# Minibinder variants against a dTTP/UTP pyrophosphatase

Target, a dTTP/UTP pyrophosphatase from Bacillota: MMLILASGSPRRREILTMLGYSYEVCPANTDETLELDIPPDVAVAVLAKRKALAVAAQRPGDTVLGSDTLVYCGGTVLGKPAGPEEAKAMLRLLSGKIHQVYTGVAVVQGNREEVQVTISDVKFLPLTEQEIERYVATGEPLDKAGAYAVQGRGSALIESICGDFFAIMGLPSASVVRTLRAFGVEPDESLF

Starting minibinder, 92 residues: SKKELTILIIEPLKDEKTGEIKYVYVDGLEDGKLKLFALYLENGKLMVKKGDKEPAREINLTEEFKILKRSKDPKEMEELAEKILNEFLEQE

Structure prediction before any mutation:
Amino acid sequence: MMLILASGSPRRREILTMLGYSYEVCPANTDETLELDIPPDVAVAVLAKRKALAVAAQRPGDTVLGSDTLVYCGGTVLGKPAGPEEAKAMLRLLSGKIHQVYTGVAVVQGNREEVQVTISDVKFLPLTEQEIERYVATGEPLDKAGAYAVQGRGSALIESICGDFFAIMGLPSASVVRTLRAFGVEPDESLF
Amino acid sequence: SKKELTILIIEPLKDEKTGEIKYVYVDGLEDGKLKLFALYLENGKLMVKKGDKEPAREINLTEEFKILKRSKDPKEMEELAEKILNEFLEQE
Repeated sequence: MMLILASGSPRRREILTMLGYSYEVCPANTDETLELDIPPDVAVAVLAKRKALAVAAQRPGDTVLGSDTLVYCGGTVLGKPAGPEEAKAMLRLLSGKIHQVYTGVAVVQGNREEVQVTISDVKFLPLTEQEIERYVATGEPLDKAGAYAVQGRGSALIESICGDFFAIMGLPSASVVRTLRAFGVEPDESLF
Repeated sequence: SKKELTILIIEPLKDEKTGEIKYVYVDGLEDGKLKLFALYLENGKLMVKKGDKEPAREINLTEEFKILKRSKDPKEMEELAEKILNEFLEQE
């Protein structure tokens, strides 16, 4: 029995390693297109399940962890920006507002599956155009949903968080630990 | 036309205020391609929507959908979703 992370995300790997798990990375090659306008909590649940199920089909004896993250502000889902100008537009949209980060987690082991959705609020400080331009110039936002990194230099733009910091980063650490334990998967030197 | 459907995911959407399930989203493989469907009641009649580009259509399996919504048995849910979506796809 092996724990498989069905994600190539460096941040999700960092979190799972930090929690003390032994695991293998097997990125899912799933269609992330949703051809139906659906609520963000359903979207992350479906996408997390797709990733986990696709990898589980290749690894029938293992436990597979899949995940997906969406940034949601004012009725709009914010993905990765296409370039610097879109990154600036996203940061203008987020400026001075509270937005939600939805994180879906799916665990699959044989015919057993569990899915959970974590919702976190993030409030941005009011941003000037100079702050936005300088942050985008670092390059940090260009591969991030919502055009910011909660753990990186983008942390300087955040006034407050209500929810799970690690979920915003990529995996809800406490929820993941408890769910994996229910599937019989423990980290090295488990706290429980 | 021939339609081969495999149900992969059934995701009910619960209304946060009432606890009522108004929508059931079903993700599946139709002829090897991932397709997402929305199942819901409109004026007491079951409507099924496939993707954003096609209009929702009424499917005369309203009682089956009501059972699907309250089911706690994943096999029963899958069988009912499959029945509804097979009927939907036969009408395409």

The site combined a target loop, including Leu34, Glu35, Leu36, Asp37, Ile38 and Pro39, with a helical surface on which nonpolar Val42, Ala45, Val46 and Leu53 lay among charged Asp41, Lys49 and Arg50. The binder faced it with four strands and a loop. All structures and binding outcomes described here were computed, and none came from an assay. Each design was made from the current lead, initially the starting sequence, and compared with it.

## Strands 1 and 3

Glu11 to Tyr, on binder strand 1, was set against the starting design, and the predicted advantage went to the variant by a wide margin. Glutamate had touched target Val42 and formed a salt bridge with target Lys49. Tyrosine gave up the bridge but lay against target Val42, Ala45 and Val117, while binder Leu8 gained a backbone hydrogen bond to target Lys49. An aromatic ring probably suited this nonpolar patch better than a carboxylate. This design became the current lead.

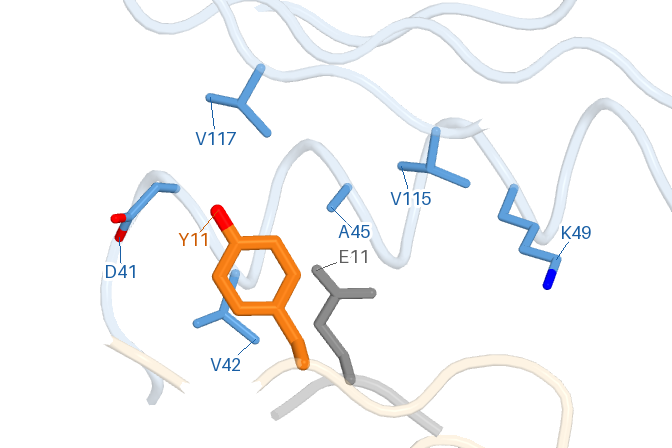
Binder Glu11 to Tyr, with the old side chain in gray, the new one in orange and target residues, including Val42, Ala45, Lys49 and Val117, in blue. Dashes in these pictures mark polar contacts in a single prediction; only those that persist from model to model count as bonds in the text.

When binder Leu36 on strand 3 was changed to Ala, the complex was predicted to form far less readily. Leucine had reached target Leu34, Leu36 and Val46, whereas alanine reached only target Leu36. A methyl group was presumably too small to span the space between the target's loop and helix.

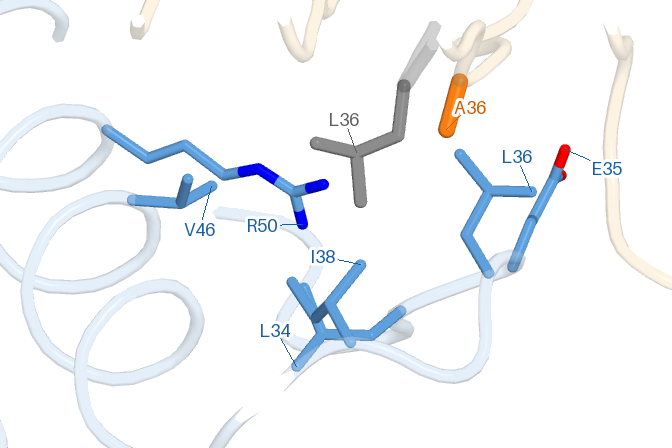
Binder Leu36 to Ala, beside target Leu34, Leu36, Ile38 and Val46.

Together, binder Leu8 to Phe, Leu34 to Gln and Phe37 to Ala were expected to weaken binding greatly. Position 8 on strand 1 still met target Lys49 and Leu53. On strand 3, position 34 stayed against target Arg50 and position 37 still only grazed target Leu36. These largely preserved contacts did not explain the loss.

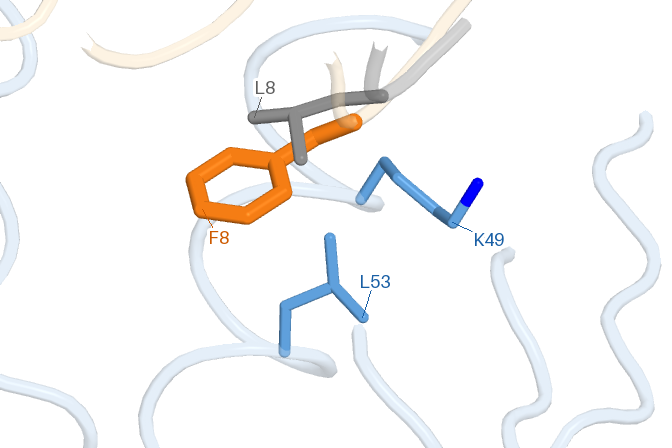
Binder Leu8 to Phe, beside target Lys49 and Leu53.

## The binder loop and the nonpolar face of the strands

With binder Ile9 to Glu, Gly51 to Ala and Asp52 to Pro, modelled binding strength seemed far lower than for the current lead. No reliable bound arrangement emerged. Ile9, on strand 1, had rested against target Ala45, Lys49 and Val115, and the backbone of Asp52, in the loop, had hydrogen-bonded to that of target Glu35. A charge in a partly nonpolar site could have been costly, as could proline, which lacks an amide hydrogen, but the effects were not separated.

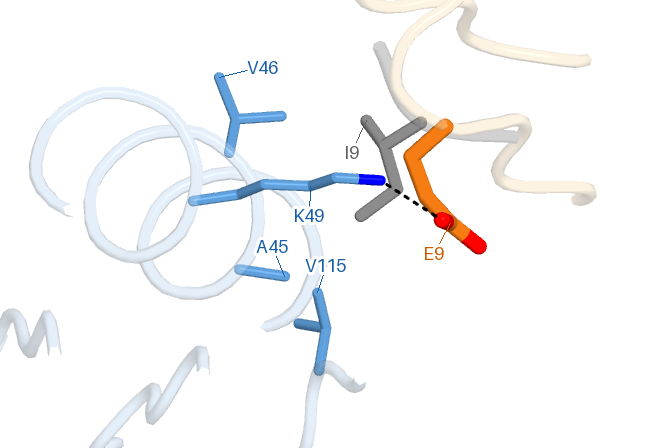
Binder Ile9 to Glu, with target Ala45, Val46, Lys49 and Val115.

According to the model, combining binder Tyr25 to Phe, Leu36 to Phe and Lys49 to Ala probably lowered affinity sharply. The original residues, on strands 2, 3 and 4, had all converged on target Leu36. The variant could not be placed on the target with confidence, perhaps because that shared seat had been reshaped from several sides.

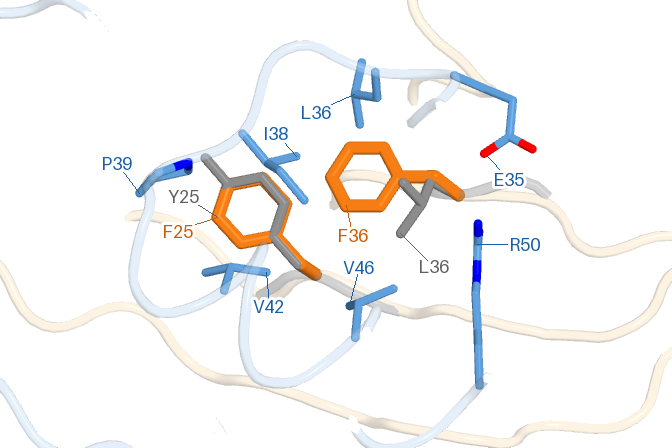
Binder Leu36 to Phe and Tyr25 to Phe, overlaid on the earlier design's pose near target Leu36, Ile38, Pro39 and Val42.

## Strand 1 against the target helix

Binder Tyr11 to Phe, considered alone, tended to worsen predicted binding. The ring stayed on target Val42 and Ala45 but no longer reached target Val117. This suggested that the tyrosine hydroxyl added useful reach, and Tyr11 was retained.

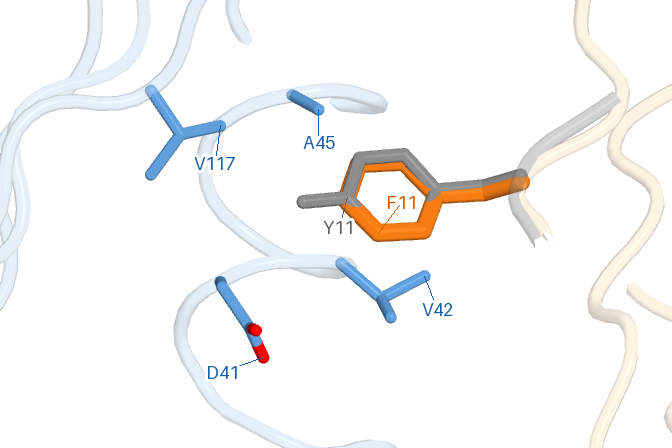
Binder Tyr11 to Phe, with target Asp41, Val42, Ala45 and Val117.

In the comparison of binder Leu13 to Lys with the current lead, the computed advantage lay with the variant. Leucine had covered target Pro39 and Val42. Lysine kept the Pro39 contact and formed a salt bridge with target Asp41, while binder Tyr11 exchanged its contact with target Val117 for a hydrogen bond to the same aspartate. Lysine plausibly fitted because it offered methylene groups to the proline and a positive charge to the acid. This design became the current lead, carrying Tyr11 and Lys13.

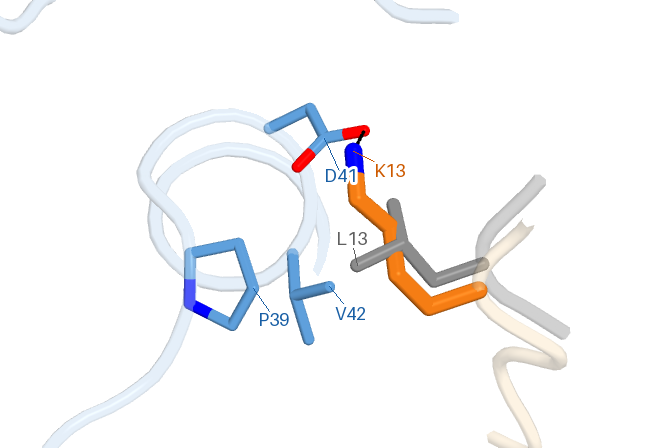
Binder Leu13 to Lys, beside target Pro39, Asp41 and Val42.

## Around the target loop and its junction with the helix

With the binder mutations Leu8 to Lys, Lys49 to Ala and Asp52 to Glu, the modelled complex formed much less readily. Position 8 lost its backbone hydrogen bond to target Lys49, Ala49 scarcely reached target Leu36, and binder Tyr11 lost its hydrogen bond to target Asp41. Glu52 preserved the backbone pairing with target Glu35. No single mutation could be held responsible.

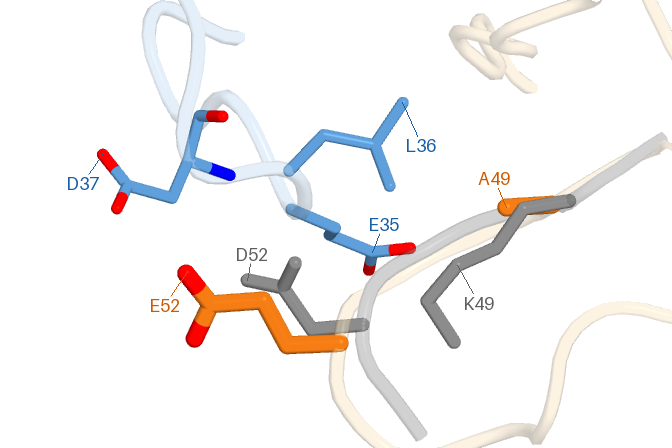
Binder Asp52 to Glu and Lys49 to Ala, with target Glu35, Leu36 and Asp37.

Binder Tyr25 to Phe, on its own, was expected to leave binding about as it was. Either ring lay across target Ile38, Pro39 and Val42, so the hydroxyl appeared to matter less here than at position 11. The current lead kept tyrosine.

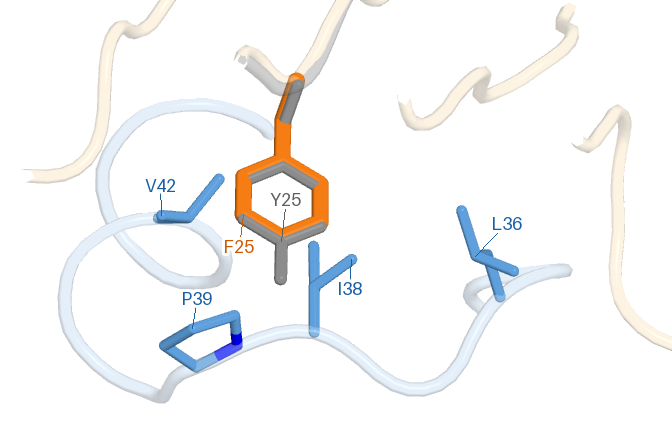
Binder Tyr25 to Phe, beside target Leu36, Ile38, Pro39 and Val42.

Computed binding strength for the binder Leu36 to Phe variant appeared far below that of the current lead. Phenylalanine kept leucine's partners and added target Ile38, but binder Leu8 lost its hold on target Lys49 and Leu53. The larger ring may have shifted the binder at the expense of strand 1. Together with the alanine result, this implied a close size requirement at binder position 36.

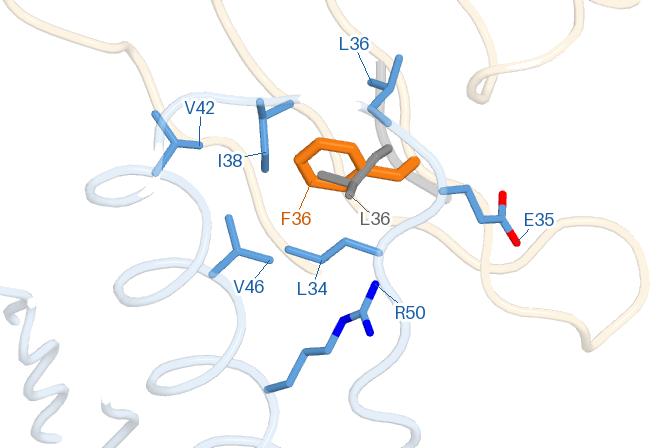
Binder Leu36 to Phe, among target Leu34, Leu36, Ile38 and Val46.

The model indicated that binder Asp27 to Ala, Leu36 to Arg and Asp52 to Glu together probably caused a large drop in affinity. No dependable complex was obtained. Alanine could not maintain the salt bridge from strand 2 to target Arg50, and arginine brought a charge to a hydrophobic position. Either might have contributed, although neither was tested alone.

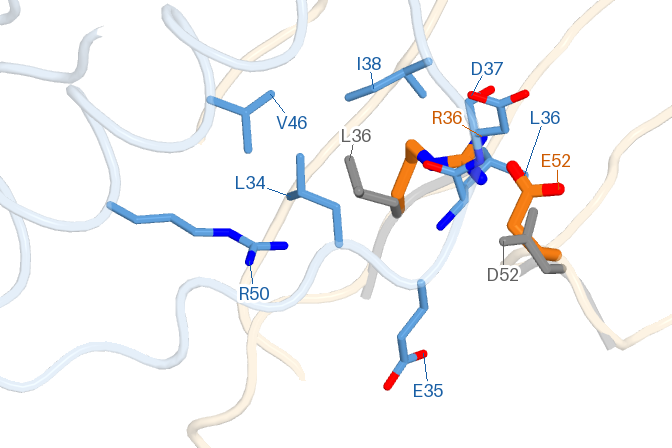
Binder Leu36 to Arg and Asp52 to Glu, overlaid on the earlier design's pose near target Leu34, Glu35, Leu36, Asp37 and Val46.

The next design, with binder Tyr11 to Phe, Asp27 to His and Ala38 to Val, tended toward much poorer predicted binding. Its placement on the target was uncertain. It lacked both the hydroxyl that had bonded to target Asp41 and the carboxylate that had paired with target Arg50, while Ala38, on strand 3, had only brushed target Leu36. Phe11 had already been unfavorable alone, but the share of each mutation here was unknown.

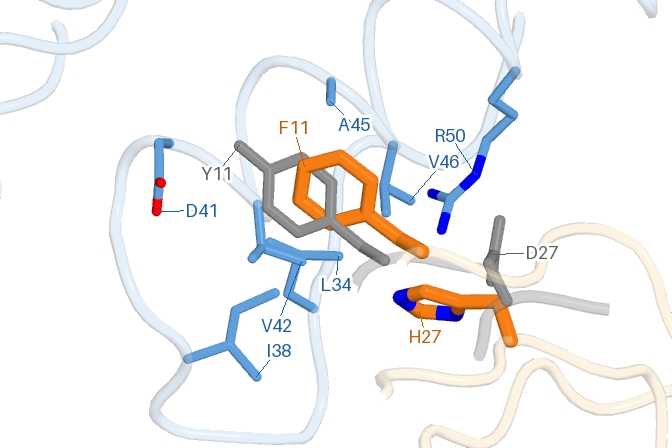
Binder Tyr11 to Phe and Asp27 to His, with target Asp41, Val42, Ala45, Val46 and Arg50.

## The loop-to-loop contact and accompanying strand positions

Binder Gly51 to Ser versus the current lead was a predicted tie. Like glycine, serine only skimmed target Glu35 and Leu36, so there seemed to be room for a small side chain but little for it to do. Glycine was kept.

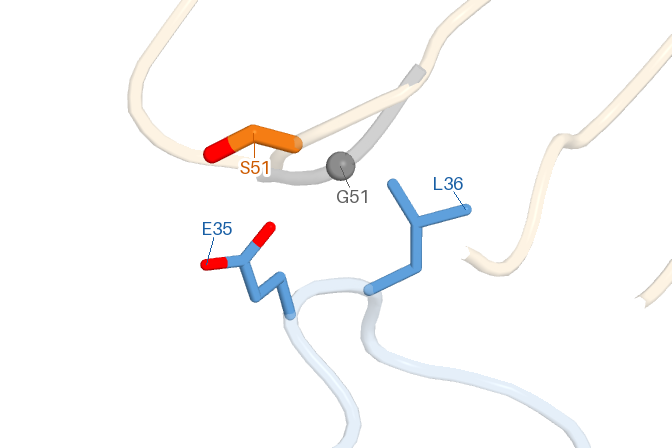
Binder Gly51 to Ser, beside target Glu35 and Leu36.

When the binder carried Leu34 to Pro, Gly51 to Ser and Asp52 to Asn, the complex was computed to form about as readily as before. Pro34 remained against target Arg50, and Ser51 stayed peripheral. Asn52 kept the backbone bond to target Glu35 and added hydrogen bonds to target Asp37, including its backbone. The added contacts brought no evident net gain, and the design was not carried forward.

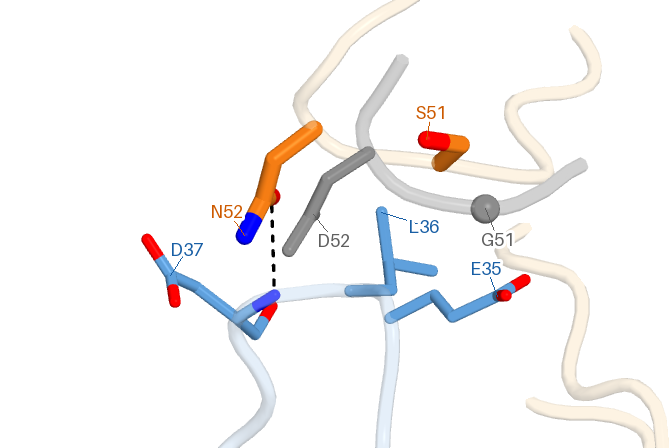
Binder Asp52 to Asn and Gly51 to Ser, with target Glu35, Leu36 and Asp37.

The combination of binder Ile9 to Gly, Glu30 to Val and Asp52 to Asn was expected to improve binding. Gly9 gave up isoleucine's contacts with target Ala45 and Val115 and hardly met target Lys49, while binder Tyr11 traded target Asp41 for Val46. Position 30, on strand 2, had no persistent target contact in either form. Asn52 hydrogen-bonded to target Glu35 and Asp37, and a neutral amide may have suited that acidic loop. However, Asn52 had also been present in the preceding tie, so the gain could be assigned only to the whole set. This design became the current lead.

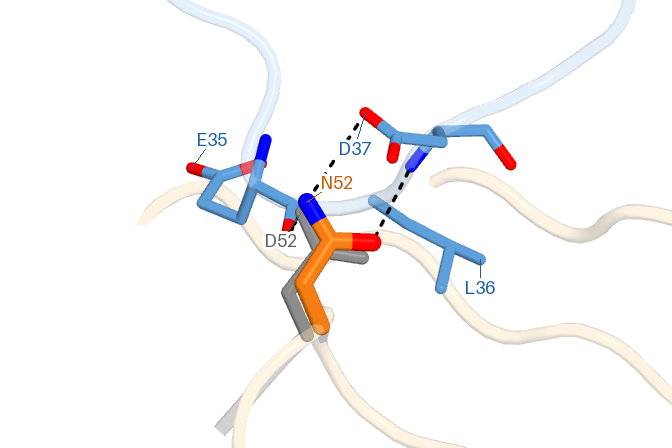
Binder Asp52 to Asn, beside target Glu35, Leu36 and Asp37.

## Positions 11 and 8 on strand 1

For binder Tyr11 to Arg, predicted binding strength seemed much lower than for the current lead. Tyrosine had covered target Val42, Ala45 and Val46, and the arginine variant yielded no trustworthy binding mode. As with the original glutamate, a flexible, charged side chain was probably a poor match for this patch.

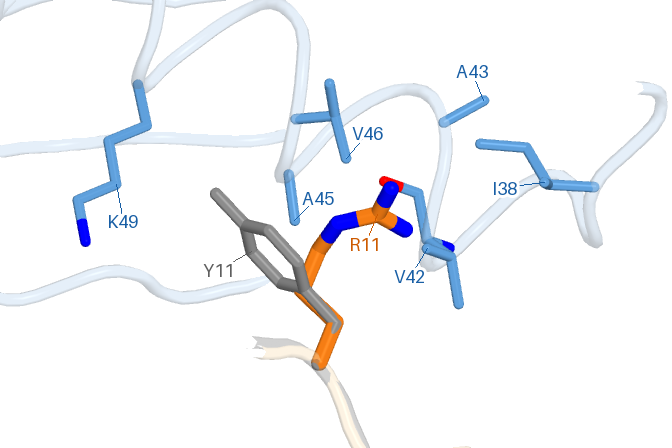
Binder Tyr11 to Arg, overlaid on the earlier design's pose near target Val42, Ala45, Val46 and Lys49.

In the model, binder Leu8 to Gln probably did not alter affinity appreciably. Glutamine retained the contact with target Leu53 and the backbone hydrogen bond to target Lys49, suggesting that neither strictly required leucine. The mutation was not adopted.

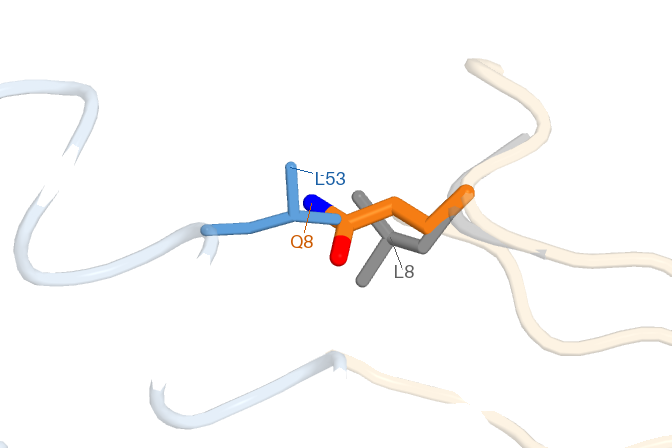
Binder Leu8 to Gln, beside target Leu53.

## The interface as a whole

Best design overall: SKKELTILGIYPKKDEKTGEIKYVYVDGLVDGKLKLFALYLENGKLMVKKGNKEPAREINLTEEFKILKRSKDPKEMEELAEKILNEFLEQE

This design differed from the start by Ile9 to Gly, Glu11 to Tyr, Leu13 to Lys, Glu30 to Val and Asp52 to Asn. It was predicted to bind far better, through a confidently modelled interface.

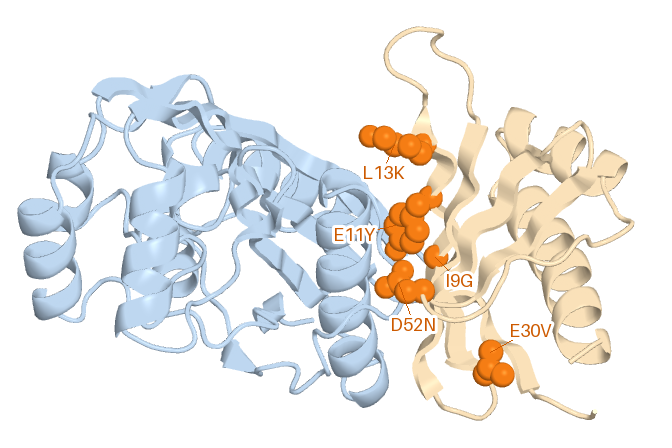
The final complex, with the target in pale blue, the binder in pale orange and the side chains that differ from the start as orange spheres.

The predictions favored a closely fitted nonpolar center with complementary polar groups around it. The clearest preferences in the binder were tyrosine at position 11, over target Val42, Ala45 and Val46; leucine at 36, between the target's loop and helix; and lysine at 13, beside target Asp41. Either tyrosine or phenylalanine served at 25. Support for binder Asp27 opposite target Arg50, Lys49 against target Leu36 and Asn52 along the acidic loop came only from combined mutations, as did that for Gly9 and Val30. Binder positions 8 and 51 tolerated glutamine and serine, respectively. The changes that the predictions most clearly argued against were a charge or the loss of the hydroxyl at binder position 11, and a much smaller or bulkier side chain at binder position 36.